# A nanobody against a DUF2188 protein: charge and shape across a helix and a strand

Arginine and glutamine are demanding side chains to cover. Their polar tips are well served by water, so a binder that buries them must supply hydrogen bonds or countercharges in return. The site considered here, on a DUF2188 domain-containing protein from an unclassified Dyella, mixes such residues with nonpolar ones across a helix and a nearby strand.

Target sequence: MLIIDIPFAPDRGAHWTIAIGRERRRSFASRQDAIQFAADEAERIQRIENRSVVINIEGADGLWRPFRTSLESIT

Starting nanobody (VHH): QVQLVESGGGLVQAGGSLRLSCAASGNNFIPDLSGWYRQTPGSQRELVATIDFQIDDDAGNTNYVDSVKGRFTISGDNAKNTVYLQMSSLKPEDTAVYYCNLVVFDLDAGEFYGYWGQGTQVTVSS

Backbone model:
């Protein structure tokens, strides 16, 4: 199981940095870019590597909660 | 459940303007993030503009891809649960299907959810 955590606040360079596994890091100019990259990467990893991926988003309240992208496919 | 309805696309002459709208329906959610993306055939969907509803800093709550800075403006209207993309000085290279994305905190589920609209075509003729 792979975990991708998306923080609410940017780092000191005004970028959102996320880690994908132990060795990959990516930085983005906005939370939206970070979230969308994580969603796309999770789909790719699940499809190609057959591994579970969990995306967590830190809310403005400081609490980490799951992000679910598959609801649009149900409607 | 949230549904997104995009509107405002169409055919316009180069140098013209369009205003795209993305109306969110549903209840019991808190908007977190929204953005406009665009896609041409054979390419990946690219980010155009974002608005972050959770950042109180007016100067820091929006972001744009360089190719549209100064020409496009993203905004929100809380009374209508709607996100807009005002497009000005349109160029043929802006021709694409434009998609609205909305990330919400669902108060019933206690989780974040992402929703996409079905897209609206923008065609800019030379």
């Amino acid at each position: 199981m792979l975990i991708i955590d998306i923080p609410f606040a940017p780092d000191r360079g005004a970028h959102w940095t996320i880690a994908i596994g132990r060795e990959r890091r990516r930085s983005f100019a906005s939370r939206q870019d970070a979230i969308q990259f994580a969603a796309d990467e999770a789909e790719r990893i699940q499809r190609i590597e057959n591994r579970s991926v969990v995306i967590n988003i830190e809310g403005a309240d400081g609490l980490w909660r799951p992000f679910r992208t598959s609801l649009e496919s149900i409607t | 459940q949230v549904q997104l309805v995009e509107s405002g696309g169409g055919l316009v002459q180069a140098g013209g303007s369009l205003r795209l709208s993305c109306a969110a329906s549903g209840n019991n959610f808190i908007p977190d993030l929204s953005g406009w993306y665009r896609q041409t055939p054979g390419s990946q969907r690219e980010l155009v503009a974002t608005i972050d509803f959770q950042i109180d800093d007016d100067a820091g709550n929006t972001n744009y891809v360089d190719s549209v800075k100064g020409r496009f403006t993203i905004s929100g209207d809380n009374a209508k649960n709607t996100v807009y993309l005002q497009m000005s000085s349109l160029k043929p290279e802006d021709t694409a299907v434009y998609y609205c994305n909305l990330v919400v905190f669902d108060l019933d589920a206690g989780e974040f959810y992402g929703y996409w609209g079905q897209g609206t075509q923008v065609t800019v003729s030379s």

All structures are computed, and every effect on binding is inferred from how the modelled interface rates, with nothing measured. Residues are numbered sequentially along each chain, with no antibody numbering scheme. Substitutions are always in the binder, and each design is compared with the current lead, initially the starting nanobody.

## CDR1 and the far end of CDR3

The first design carries G35L, at a CDR1 glycine that only grazes target Q32. It is expected to be a much weaker binder. The model cannot place it reliably, so there are no new contacts to read, but a leucine may simply have no room here.

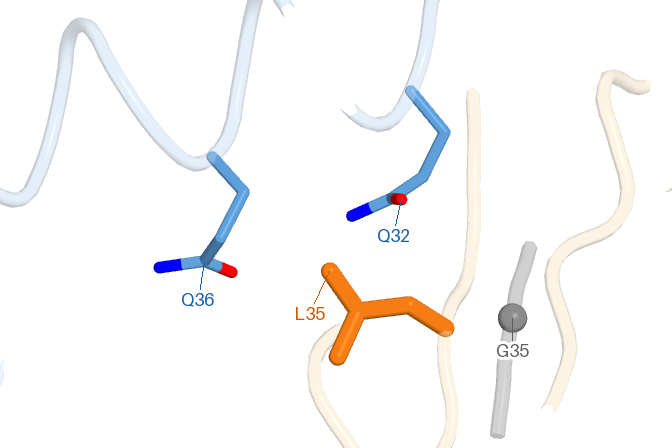
G35L near target Q32 and Q36, with the old side chain in gray, the new one in orange and target residues in blue. These views use one predicted model apiece and draw its polar contacts as dashes; the discussion ignores those that don't recur across predictions.

In CDR3, Y113G removes a ring that rests against target R68. This design scores below the current lead, and its binding mode is uncertain. Losing the arginine contact and loosening the backbone with glycine could both contribute.

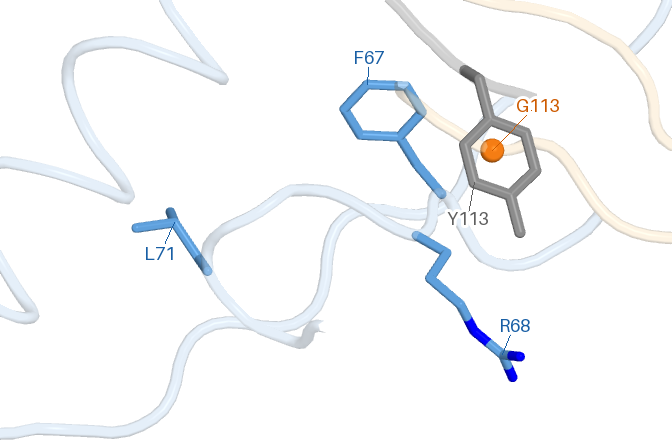
Y113G with target F67, R68 and L71.

D32L replaces the CDR1 aspartate that forms a salt bridge with target R31. The substitution is predicted to diminish binding sharply. No dependable complex emerges, plausibly because leucine offers the arginine nothing to offset its charge.

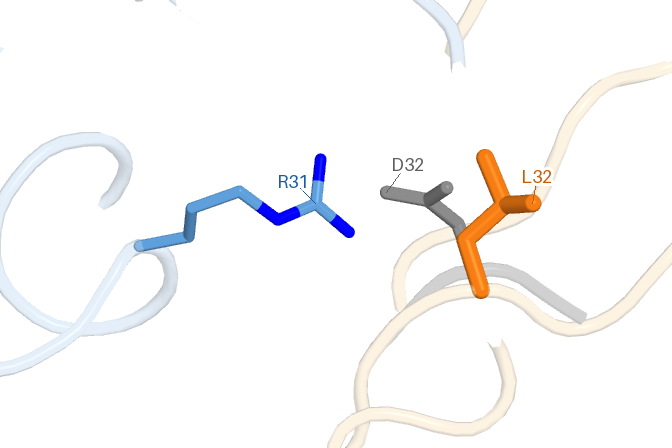
D32L beside target R31, with the variant laid onto the earlier design's pose.

The neighboring binder residue, L33, lies against target R31, Q32 and I35, and L33A shortens it to a methyl group. The result is a far poorer predicted binder, without a trustworthy pose. In this sequence, the leucine's contacts may help hold the nanobody on the helix.

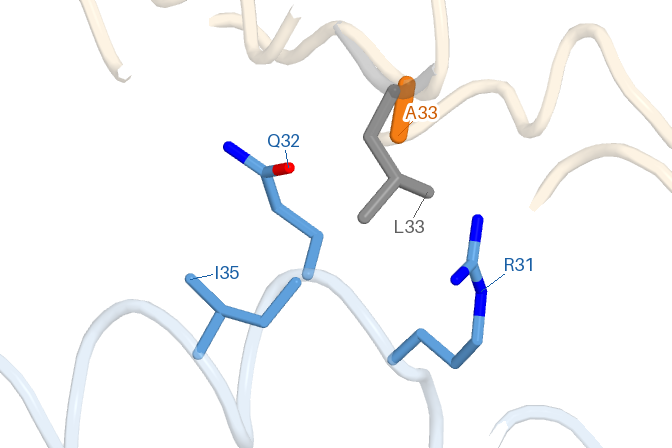
L33A with target R31, Q32 and I35, the variant superposed on the earlier design's pose.

S34R lengthens a CDR1 serine that has only marginal contact with target Q32. It is expected to reduce affinity greatly. The placement is again uncertain, and a long, charged side chain may fit poorly at this point in the fold. The starting nanobody remains the current lead.

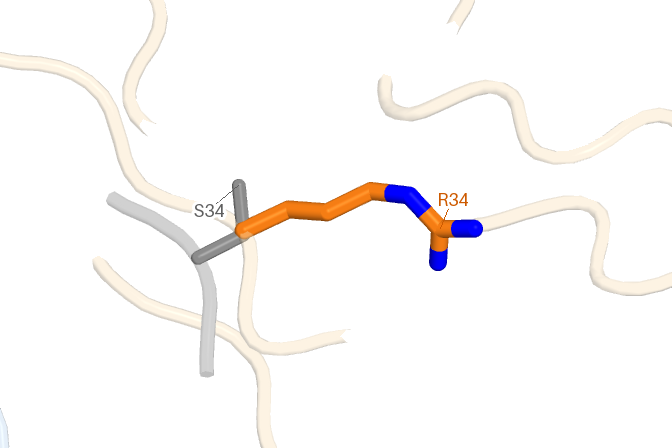
S34R laid onto the earlier design's pose, with no target residue close enough to draw.

## CDR3 beside target R65

Binder G110 just brushes target R65, and G110A gives it a methyl group. Predicted binding is essentially unchanged. Alanine makes the same faint contact, suggesting that the position accepts a side chain but gains nothing from this one.

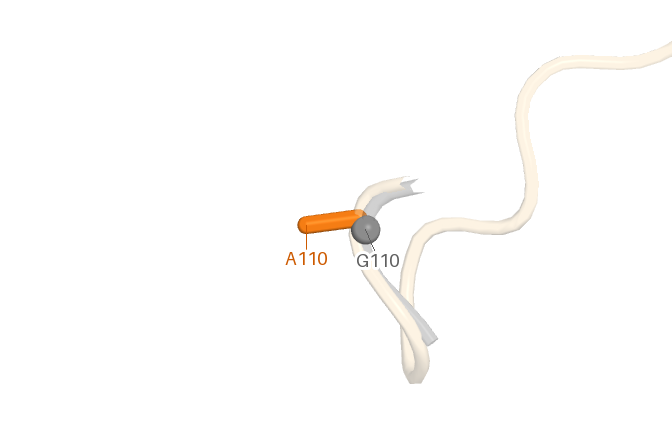
G110A, with no target residue near enough to be shown.

G110D puts a carboxylate on the same glycine at the fringe of target R65. This substitution is predicted to boost binding, and the design becomes the current lead. The aspartate lies against R65 and forms a salt bridge with it. Since alanine makes no difference, the added reach and negative charge are the likely causes.

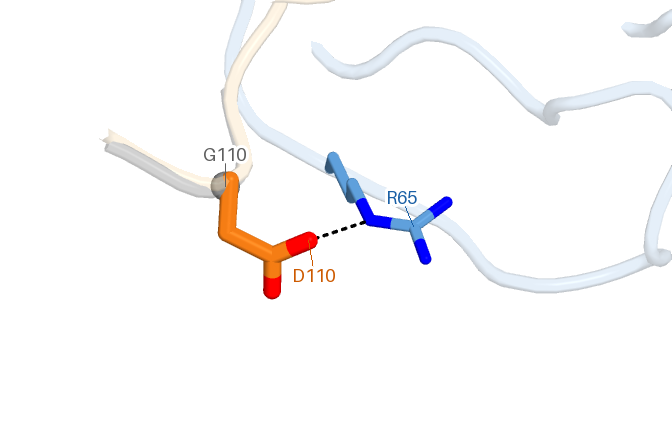
G110D and target R65.

## CDR1 and CDR2 at the helix

With D110 in place, S34V swaps the serine that skims target Q32 for a small branched residue. The design scores level with the current lead and is not kept. Valine still hardly reaches Q32, although binder N63 gains a hydrogen bond to the backbone of target A29. Taken with S34R, this suggests that the position needs a compact residue more than it needs a hydroxyl.

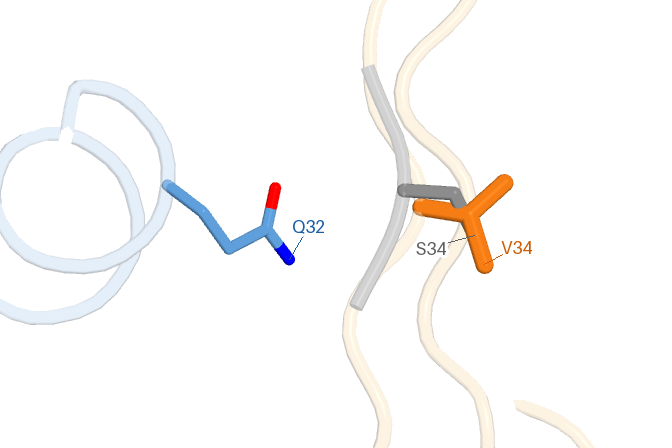
S34V and target Q32.

D52G deletes the CDR2 carboxylate that, like binder D32, pairs with target R31. A much weaker binder is expected. The model finds no convincing arrangement of the chains. Together with D32L, this suggests that R31 is best held by both aspartates, though glycine may also unsettle the loop.

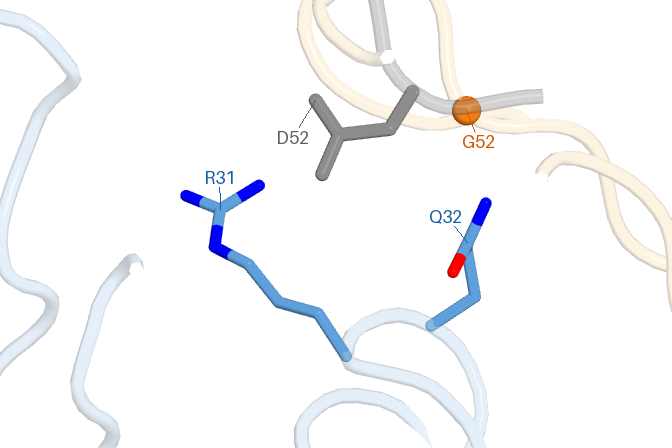
D52G with target R31 and Q32.

## CDR3 along the strand

V103I adds a carbon to a binder valine that contacts target F67. Expected affinity stays about the same, and valine is retained. Isoleucine reaches target I35 as well as F67, but the extra contact appears to be worth little.

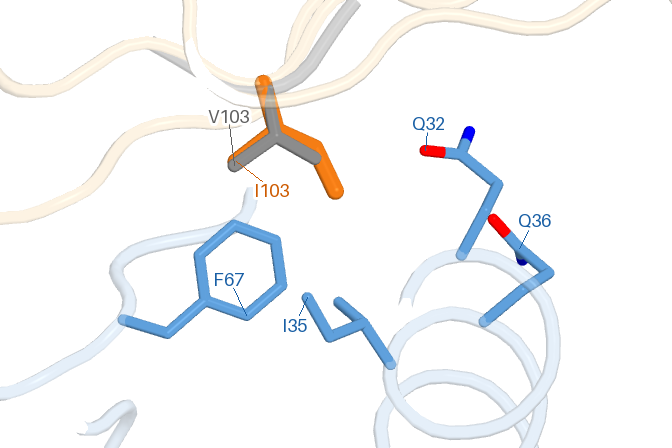
V103I among target Q32, I35, Q36 and F67.

F112Y adds a hydroxyl to the binder ring that nestles among target I57, G59, R65 and F67. The backbone of this residue also hydrogen-bonds to the backbone of target P66 and R68. The design is neither a better nor a poorer predicted binder, so phenylalanine stays. Tyrosine loses touch with G59 but preserves the other contacts, probably because the ring and backbone do most of the work.

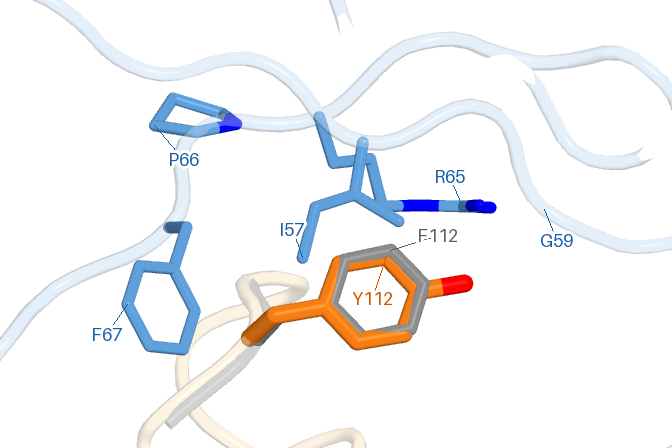
F112Y with target I57, G59, R65, P66 and F67.

Binder F105 leans on target R65, and F105L exchanges its ring for an aliphatic branch. The substitution is expected to enhance affinity, and it joins G110D in the current lead. Leucine keeps the R65 contact, while binder Q54 now meets target A60. A less rigid side chain may let the loops settle more closely, but the contacts give no firm explanation.

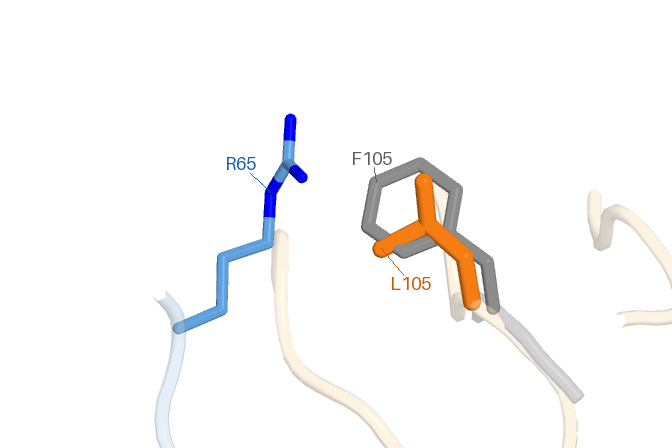
F105L and target R65.

F112V puts a short side chain in place of the ring that spans target I57, G59, R65 and F67. This design scores below the current lead. Valine keeps only the F67 contact and the backbone bond to R68, and the whole nanobody shifts. Binder D32 loses its salt bridge to target R31, binder Y37 moves from target Q32 and Q36 to D33, and the backbone of binder S34 bonds to target Q32. Because tyrosine is tolerated, a large ring here seems to keep even distant contacts in register.

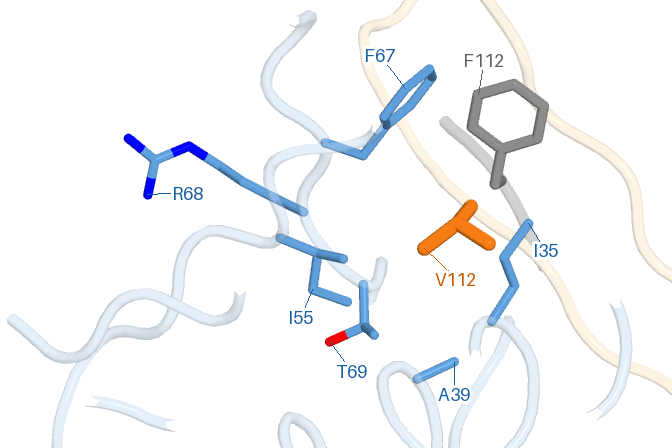
F112V with target I35, A39, I55, F67, R68 and T69, the old binder laid onto the new pose.

L105E introduces a negative charge where the binder's leucine touches target R65. Binding is predicted to diminish greatly, and leucine stays. The glutamate does contact R65 and form a salt bridge with it, but it also comes close to target D61. Repulsion from that aspartate probably outweighs the new pairing, particularly as binder D110 already serves R65.

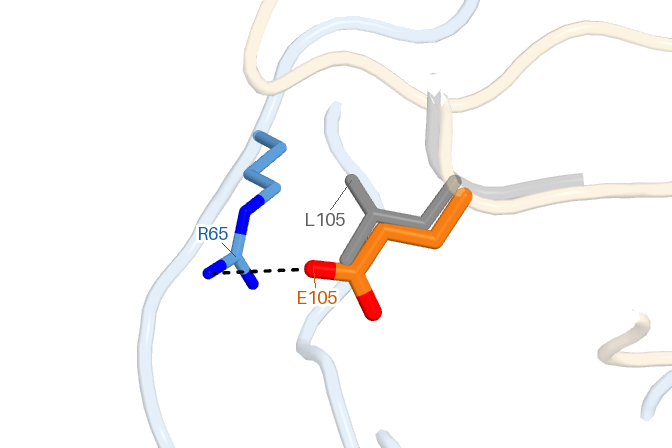
L105E and target R65.

## Side chains facing target R31 and R65

L33A is now made in the lead carrying F105L/G110D, again trimming the leucine that touches target R31, Q32 and I35. This design scores far above the current lead and replaces it. Alanine contacts only Q32. Nearby, the backbone of binder D32 gains a hydrogen bond to target R31, binder T50 bonds to target S30, and framework L47 meets target D33.

The smaller residue may allow a closer approach to the helix. The same substitution scores far below the starting nanobody when made alone, so its value depends on context. Perhaps the altered CDR3 steadies the complex enough to make the leucine dispensable, but these designs do not separate the roles of F105L and G110D in that reversal.

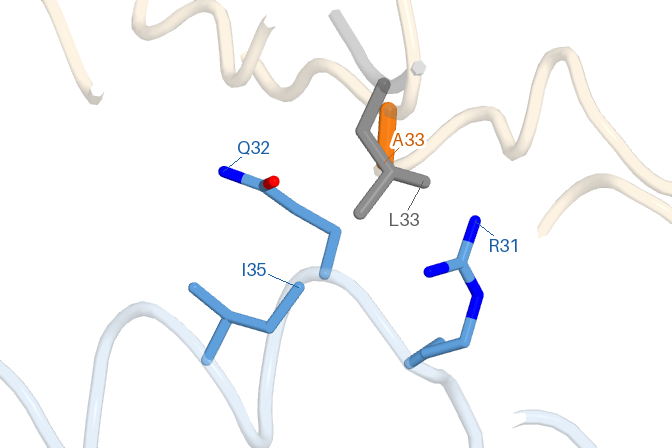
L33A in the F105L/G110D background, with target R31, Q32 and I35.

L105R places a positive charge on the binder position where leucine rests against target R65. No appreciable change in affinity is predicted, and the substitution is not adopted. The arginine maintains contact with R65 despite their like charges. Nearby acidic groups may soften that repulsion, which would also fit the poor showing of glutamate.

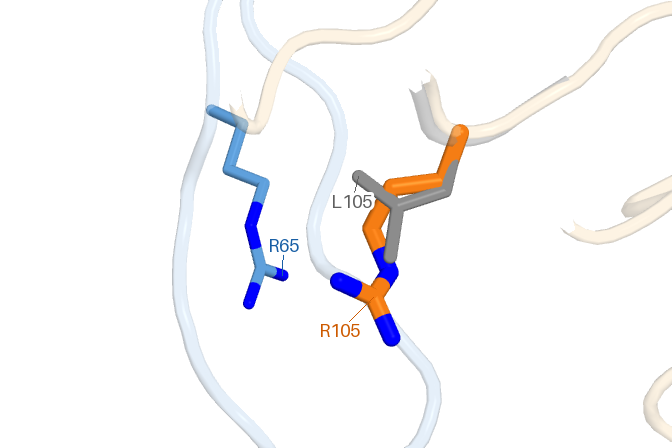
L105R and target R65.

## The assembled interface

The best design overall is L33A/F105L/G110D. It is expected to be a much stronger binder than the starting nanobody, and its interface is modelled with confidence.

Final sequence: QVQLVESGGGLVQAGGSLRLSCAASGNNFIPDASGWYRQTPGSQRELVATIDFQIDDDAGNTNYVDSVKGRFTISGDNAKNTVYLQMSSLKPEDTAVYYCNLVVLDLDADEFYGYWGQGTQVTVSS

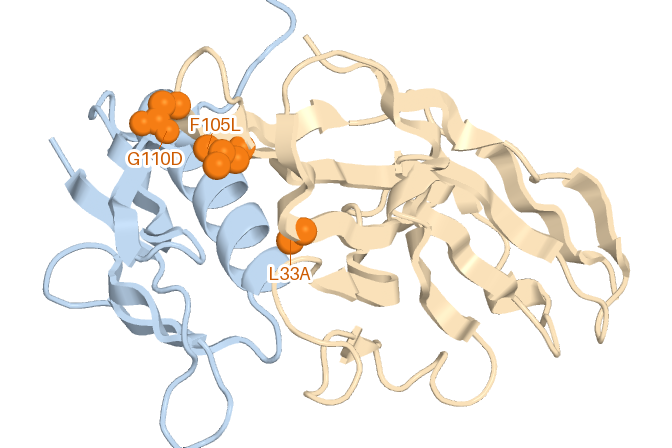
The whole final complex, with the target in pale blue, the binder in pale orange and the side chains that differ from the start as orange spheres.

At the helix, the predictions favor aspartates at binder positions 32 and 52 around target R31. Binder Y37 and N101, which are never varied, supply hydrogen bonds to target Q32. Position 34 does best with a compact residue, and position 35 prefers glycine to leucine. Alanine is favored at 33, but only in the design with the altered CDR3.

Along the strand, the predictions favor an aromatic ring at binder 112, with its backbone paired to the target's, and valine or isoleucine at 103 against target F67. Binder Y113 and the untested E111 attend to target R68. Target R65 is best met by aspartate at binder 110 and leucine at 105, where arginine is also tolerated.

The predictions argue against removing either partner of target R31, adding much bulk at binder 34 or 35, and stripping the rings from 112 or 113. They also disfavor glutamate at 105, where a salt bridge to target R65 comes at the price of approaching target D61.